# A minibinder against phosphopantetheine adenylyltransferase

Target, phosphopantetheine adenylyltransferase from a Thermoplasmata archaeon: MVHVALGGTFEIVHKGHRILLARAFEIGDRVLIGLTSDRLANSSRSRNVRPYEEREAALRAYIDGAHPGSDHTIEMIDDRFGPAIHLEDLDVLVVSVNTHPTGIELNHLRRERGLRPLDLVAIPPVLADDGLPISSTRVMAGECDADGHVPSGPL

Starting minibinder, 87 residues: QKNLRNGFRADDFDEMLRLIKENNNIDSDLKIKYAVYDVLEIDGKKMYMFFVKLENGGYAYFLFDKEELKKIVKEFEEKFGVKVEKQ

A model of the two together, with the target as the first chain:
């Protein structure tokens, strides 16, 4: 039984999120998804994200469609580490290059608390057609779609 | 210069130290809380990273090839008298 964690805002479930989730469900028999509260998500942005319940509903619908029958839990997190800072029954954290430093810090804190470090598994950078990373902000601004395709015309 | 959002590259140890200071707004000697190296496998290719946590709460994150990382770790341990742990 392999327990996998990952975290994110999942404002718009784009290709990068789909790859992250696919890797987590490939590795894990159980997947714990830390979904950022509105407060936490907004603290790092110049704009407000969609409300938590909308993000949760869309994420849950995506997972039900793409990973039917999977054993998963979505939990609200109000800090960068969430429950991973204290859960003994976790094995893996799936990260991107951008969140890998957070995973390293998490493992340092876990060791200080007498917990075993998590295995950090990274996904590759997921780029739009213009060579820049896909993000929910870019999709909402019309710079690319959720699959990373760059539209023509004014936006 | 270098994109720190996805990791940062430095040509050598002295440049790495300069970049750590610049990006953390430090004008004095660095005070190291801990340091870690890791090897990530992405699409069958290994990426070698170096992470430094500073006593002031700041951090730095660098990507190297394998031989660069070996040299960086050795120089870092010699200069600061700390052990660089493998993630």
């Amino acid at each position: 039984m392999v327990h996998v964690a990952l975290g994110g805002t999942f404002e718009i479930v784009h290709k990068g999120h789909r790859i992250l989730l696919a890797r987590a469900f490939e590795i894990g028999d159980r997947v714990l998804i830390g979904l950022t509260s509105d407060r936490l998500a907004n603290s790092s942005r110049s704009r407000n994200v969609r409300p938590y319940e909308e993000r949760e509903a869309a994420l849950r619908a995506y997972i039900d469609g793409a990973h039917p029958g999977s054993d998963h839990t979505i939990e609200m997190i109000d800090d960068r580490f969430g429950p991973a800072i204290h859960l003994e029954d976790l094995d893996v954290l799936v990260v991107s290059v951008n969140t890998h430093p957070t995973g390293i810090e998490l493992n340092h804190l876990r060791r200080e608390r007498g917990l075993r470090p998590l295995d950090l598994v990274a996904i590759p950078p997921v780029l739009a057609d213009d060579g820049l990373p896909i993000s929910s902000t870019r999709v909402m601004a019309g710079e690319c779609d959720a699959d990373g395709h760059v539209p023509s015309g004014p936006l | 210069q270098k994109n720190l959002r996805n990791g940062f590259r430095a040509d050598d140890f002295d440049e790495m130290l300069r970049l750590i200071k610049e990006n953390n707004n430090i004008d004095s000697d660095l005070k190291i809380k801990y340091a870690v190296y890791d090897v990530l496998e992405i699409d069958g290719k290994k990426m070698y990273m170096f992470f430094v946590k500073l006593e002031n709460g700041g951090y730095a994150y660098f990507l190297f090839d394998k031989e660069e990382l070996k040299k960086i770790v050795k120089e870092f341990e010699e200069k600061f008298g700390v052990k660089v742990e493998k993630q």

The site centred on a target helix carrying H100, P101, I104, E105 and H108, and extended to L120 and A122 on a strand and P124 in a loop. The starting binder covered this surface with three strands and a couple of loop residues.

All complexes described here were modelled, and their binding outcomes were predicted rather than measured. Each variant was made from the best design so far, the incumbent, and compared with it. Substitutions always refer to the binder, and the contact partners named for them belong to the target.

## The strands over the target helix

The first variant was V36Q+L40V+F51A. In the starting design, V36 lay against target I104, L40 against H100 and A122, and F51 across P101, I104 and E105. Computed binding went down sharply. The model could not place the binder reliably, so there were no new contacts to read. Shrinking two nonpolar side chains and making a third polar probably stripped away hydrophobic cover around the helix, though the blame could not be divided.

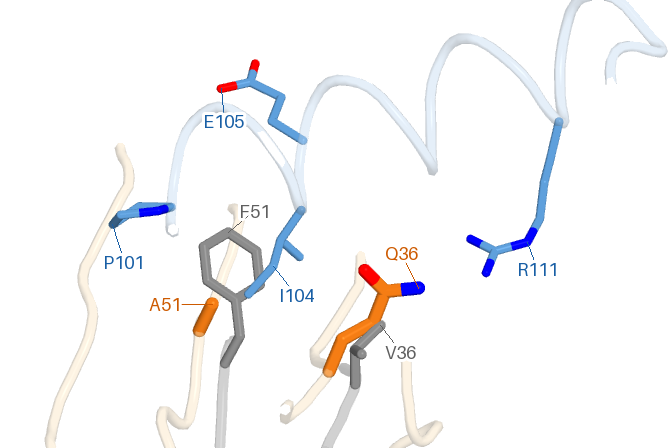
Binder substitutions F51A and V36Q near target P101, I104 and E105, with old side chains in gray, new ones in orange and target residues in blue. Here and below, any dashes link polar atoms that lie close in one sampled model; some don't hold up in repeat predictions, and the text doesn't count them.

Y34F+M49L altered a tyrosine that rested on target H108 and a methionine that touched H100 and I104. The predicted effect was strongly negative, and no dependable complex emerged. Both substitutions looked conservative, but phenylalanine lacks the tyrosine hydroxyl, and leucine is branched and has less reach than methionine. Either difference could have mattered.

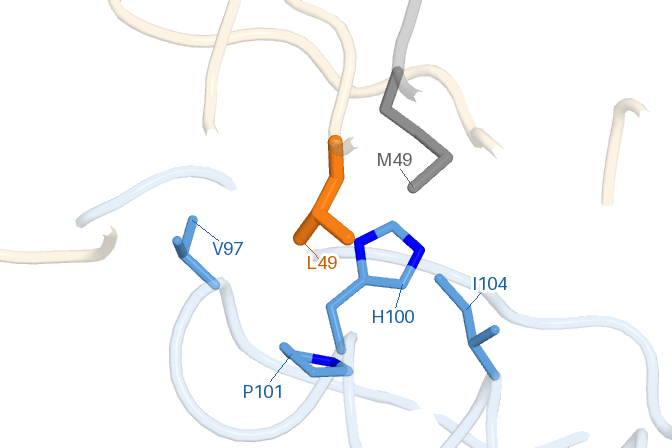
M49L on the binder, beside target V97, H100, P101 and I104.

Y34I+Y61D replaced the ring against target H108 and also Y61, which hydrogen-bonded to H100 and lay against H100 and P101. By the model, this variant was far less likely to bind, and its position on the target was uncertain. Losing two aromatic surfaces was a plausible cause, as was the cost of burying a charged aspartate next to target P101.

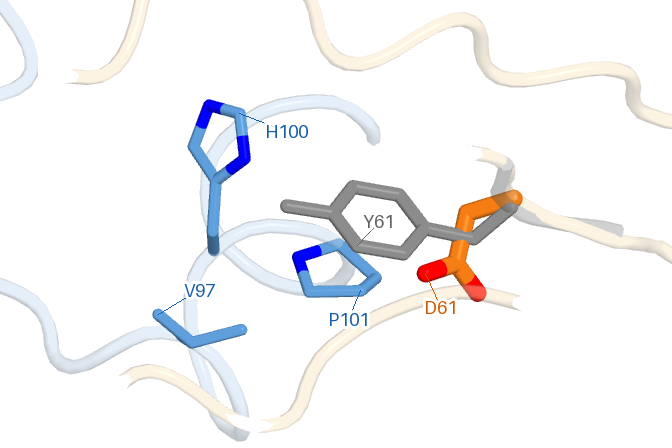
Y61D with target V97, H100 and P101, the variant overlaid on the earlier design's pose.

## The terminal loops and the H100 region

N6L+M49Y+Q87E changed N6, which only grazed target V97 and N98, M49, which touched H100 and I104, and the terminal Q87, which lay on L120. The combination was predicted to improve binding and became the incumbent. L6 settled against V97, while Y49 kept the H100 contact but not the one with I104. E87 touched L120 and N107, hydrogen-bonded to N107 and formed a salt bridge with R111. A nonpolar partner for valine, a ring beside histidine and an acid near arginine all made chemical sense, but their contributions were not separated.

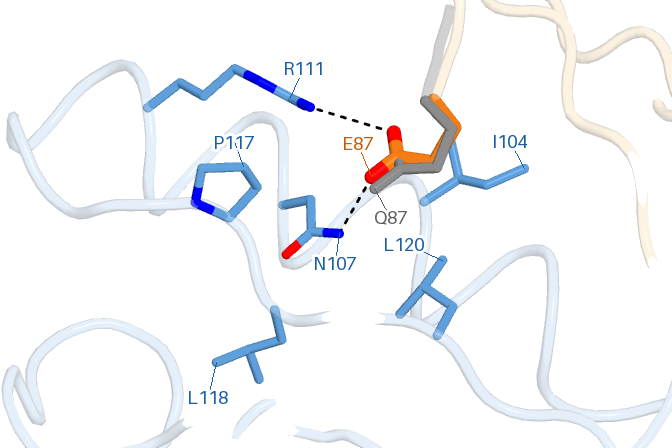
Q87E at the binder's terminus, near target N107, R111 and L120.

In Y61W+E87N, the substitutions fell on the tyrosine that engaged target H100 and P101 and on the glutamate that engaged N107, R111 and L120. Computed binding went down. W61 still covered H100 and P101 but made no hydrogen bond to H100. N87 gave up the salt bridge, touched I104 and hydrogen-bonded to N107, and both it and binder K86 made backbone hydrogen bonds with R111. The lost H100 bond or the lost charge pair could have explained the decline.

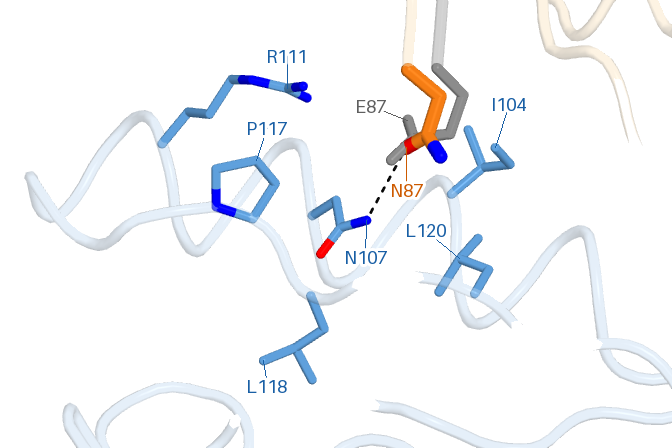
E87N shown among target I104, N107, R111 and L120.

L4W+D43V+F51I involved L4, which had no lasting target contact, D43, which leaned on P124, and F51, which lay over the helix at P101 and I104. It was predicted to impair binding severely, and the model settled on no clear arrangement. As with alanine earlier, isoleucine may have failed to replace the broad, flat face of F51, although the two loop substitutions could also have contributed.

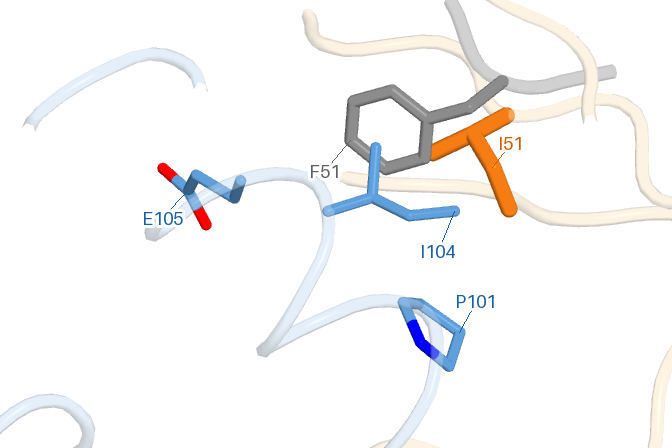
Binder F51I opposite target P101, I104 and E105.

D38T+D43P removed two aspartates: D38 touched and hydrogen-bonded to target H100, and D43 touched P124. The predicted effect was large and negative. With no trustworthy pose, the cause could only be inferred. Threonine may have been a poorer hydrogen-bond partner for the histidine, or proline may have bent the binder loop away from its earlier shape.

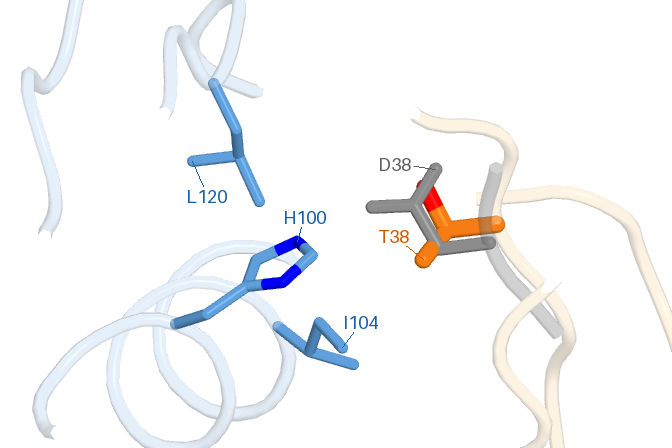
D38T in the vicinity of target H100, I104 and L120.

L6I+E87N changed the leucine against target V97 and the glutamate that contacted N107, R111 and L120. Computed binding went up, and this variant became the incumbent, carrying I6, Y49 and N87 forward. I6 stayed on V97, and N87 made a hydrogen bond to N107 and a backbone hydrogen bond with R111. The salt bridge was thus dispensable in this setting, though the contacts did not reveal why the design improved. Since E87N also appeared in Y61W+E87N, tryptophan became the likelier source of that earlier decline.

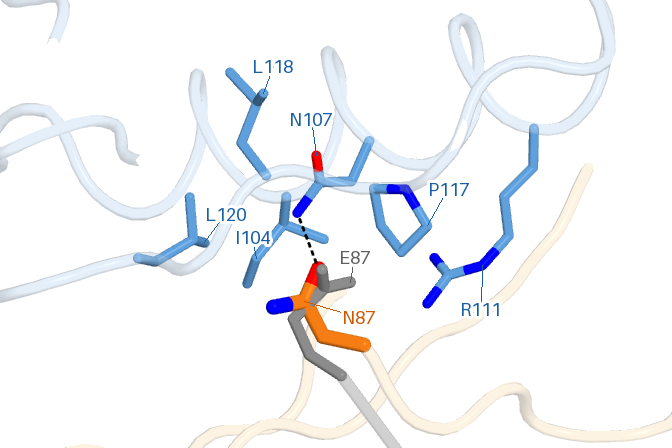
The binder's E87N substitution, with target N107, R111 and their neighbours.

## The aromatic cluster and the P124 edge

I42L+Y49L+Y61F altered I42, which sat on target A122 and P124, Y49, which sat on H100, and Y61, which touched P101 and hydrogen-bonded to H100. The model rated it much less likely to bind. L42 touched P125 instead, L49 remained on H100, and F61 kept only P101. Elsewhere, binder D43 left P124, K53 no longer lay against E105, and N87 lost its backbone bond with R111. The missing hydroxyl at position 61 probably cost the H100 bond, while the scattered losses suggested a looser fit overall.

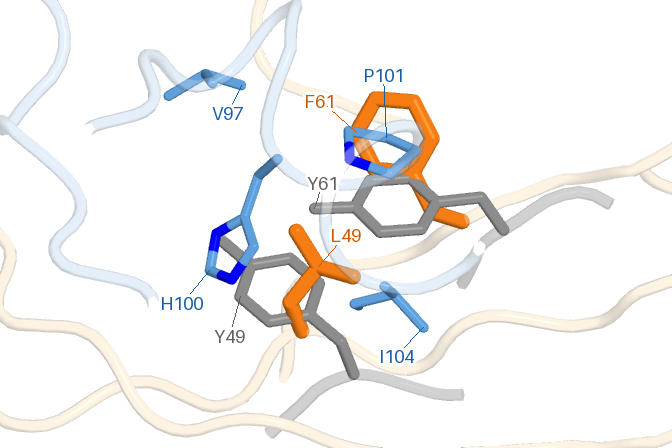
Y61F and Y49L around target H100, with V97, P101 and I104.

Y34F+Y49L+Y61W replaced three tyrosines, the first on target H108, the second on H100 and the third on H100 and P101. Computed binding fell steeply, leaving no reliable complex to inspect. All three replacements were hydrophobic, so nonpolar character alone seemed insufficient; the shape or hydroxyl of at least one tyrosine probably mattered.

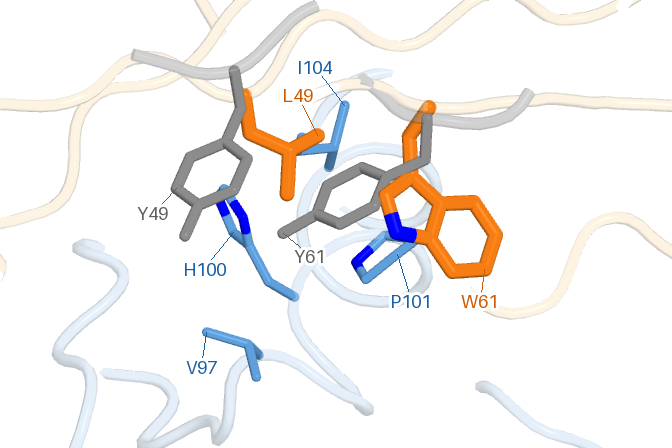
Y61W and Y49L near target H100, P101 and I104, with the variant superimposed on the earlier design's pose.

K2Y+L4Q+D43R changed K2 and L4, neither in steady contact with the target, and D43, which rested on P124. Predicted binding was essentially unchanged, and the incumbent stayed. Y2 and Q4 found no stable partner, while R43 kept the P124 contact and added a hydrogen bond to the backbone of P125. This edge apparently tolerated a charge reversal, and the added bond may have been worth little because water competes for such sites.

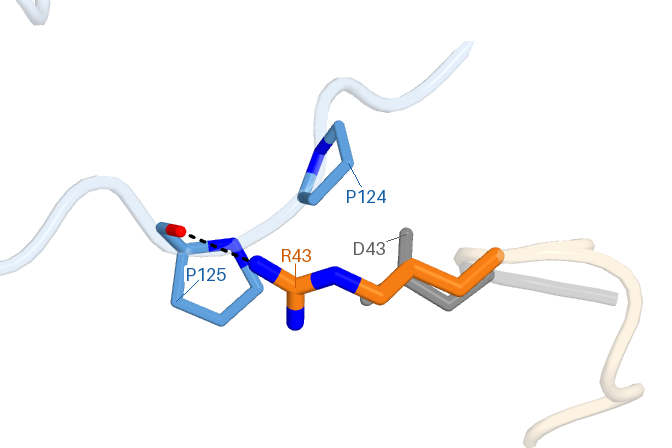
Binder D43R next to target P124 and P125.

V39S+Y49L paired a substitution at V39, a strand residue without a persistent target contact, with one at the tyrosine against H100. A large loss of binding was predicted. The binder shifted on the target: S39 brushed H100, L49 touched H100 and P101, and D38 gained a contact with I104. Meanwhile, L40 came off A122, and I42 and D43 came off P124. Valine favors strand structure more than serine does, so V39 may have helped hold its neighbours in place, although its effect was not isolated.

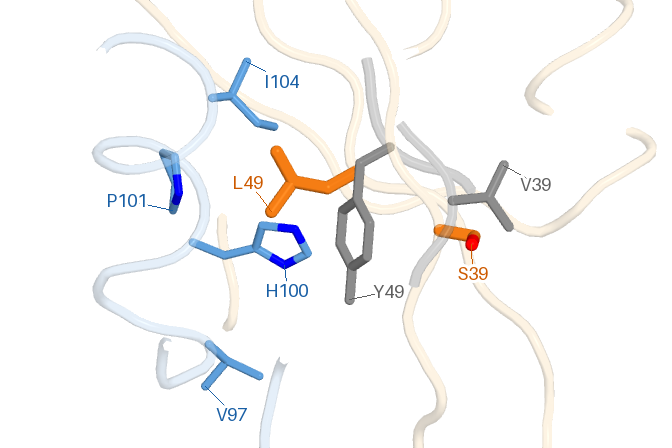
Y49L and V39S with target V97, H100, P101 and I104.

## The V97 and H108 flanks

I6E+Y49L replaced the isoleucine on target V97 and the tyrosine on H100. Its predicted effect was negative. E6 made only glancing contact with V97 and N98, and L49 still lay against H100. A charged side chain was probably a poor partner for valine, and leucine may have covered the histidine less well than a ring did.

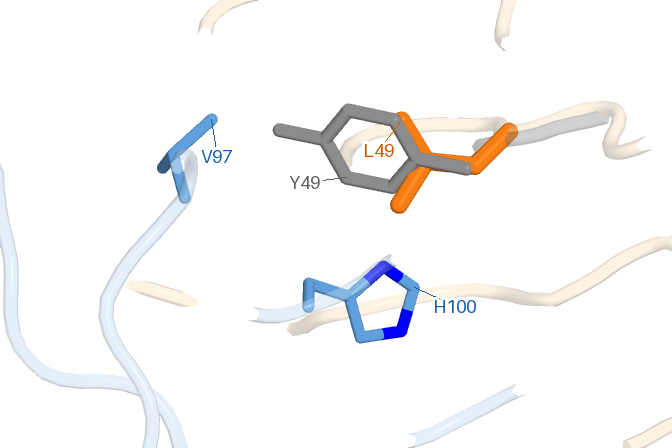
Y49L alongside target V97 and H100.

I6E+Y34F+Y49L made the same substitutions at the V97 and H100 contacts and also changed Y34, the partner of target H108. Computed binding dropped far below the incumbent's, and the binder could no longer be placed with confidence. Only Y34F distinguished this variant from the previous one, which pointed to a role for the tyrosine hydroxyl, at least in this background. Y34 had shown no hydrogen bond to the target, so the contacts left that role unexplained.

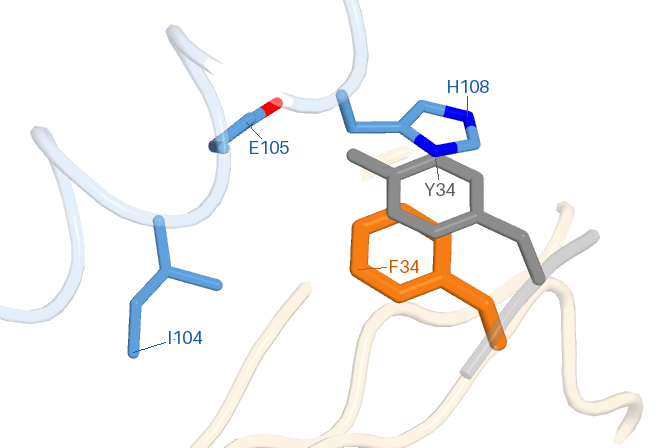
Y34F facing target H108, with I104 and E105 nearby.

I42L+Y61W changed the isoleucine over target A122 and P124 and the tyrosine that covered P101 and hydrogen-bonded to H100. The pair was predicted to impair binding greatly. L42 touched V97, A122 and I123 but left P124, while W61 spread over H100, P101 and I104 without the hydrogen bond. The new nonpolar contacts apparently did not make up for the specific ones that were lost.

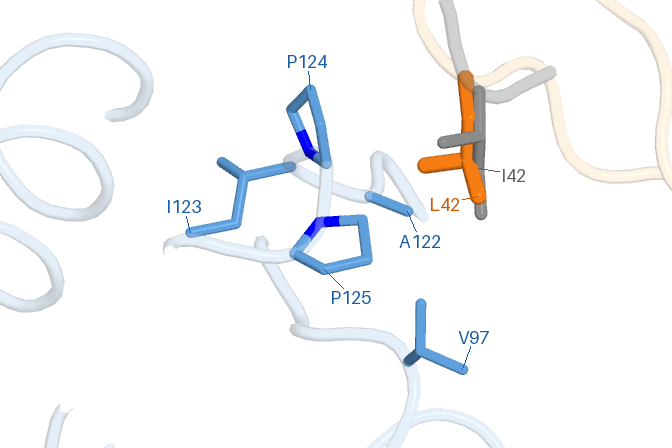
I42L amid target V97, A122, I123, P124 and P125.

N24L+Y34F+V39S combined a substitution at the H108 contact, Y34, with two at residues that did not steadily touch the target, N24 in a binder helix and V39 in the first strand. By the model, binding became far less likely, and no convincing pose was found. Y34F and V39S had each appeared in other strongly unfavorable variants and were the natural suspects, but an effect of N24L could not be excluded.

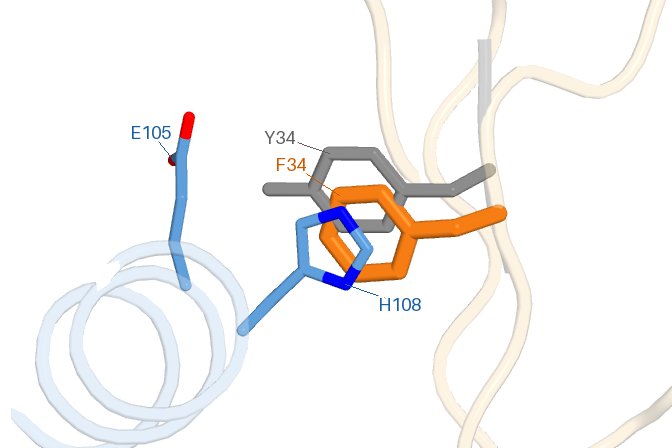
The Y34F substitution near target E105 and H108.

## The interface as a whole

The best design came from the L6I+E87N variant and differed from the start by N6I+M49Y+Q87N. Its predicted binding was far better than the starting design's, and its interface was modelled with confidence.

Final sequence: QKNLRIGFRADDFDEMLRLIKENNNIDSDLKIKYAVYDVLEIDGKKMYYFFVKLENGGYAYFLFDKEELKKIVKEFEEKFGVKVEKN

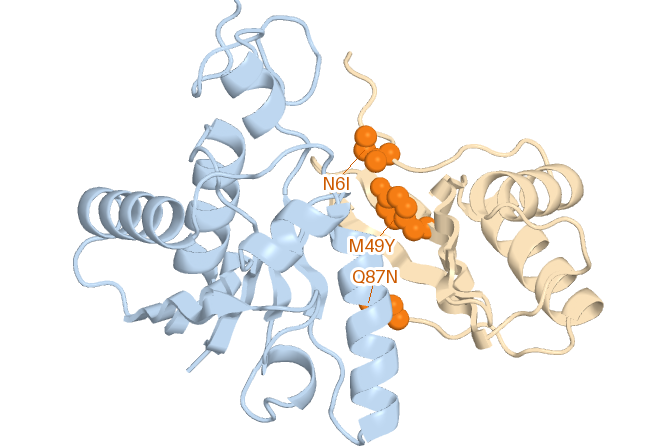
The whole final complex, with the target in pale blue, the binder in pale orange and the side chains that differ from the start as orange spheres.

The predictions favored a binder that surrounded target H100, with hydrogen bonds from D38 and Y61 and packing from L40 and Y49. Along the same helix, they favored keeping nonpolar or aromatic cover from binder V36, F51 and Y59 over P101 and I104, and a tyrosine at position 34 against H108. Binder K53 formed a salt bridge with E105, although it also sat near the like charge of target R80, and binder E85 hydrogen-bonded to H108.

At the margins, the model preferred an aliphatic side chain at binder position 6 for V97, isoleucine at 42 for A122 and P124, and a polar residue at 87 able to bond with N107 and R111. Position 43 accepted either charge.

The predictions argued against replacing the tyrosines at 34 and 61, even with other aromatics, and against leucine at 42 or 49, smaller side chains at 51 and serine at 39. Because substitutions were tested in combination, most of these preferences were patterns across variants rather than effects of single residues.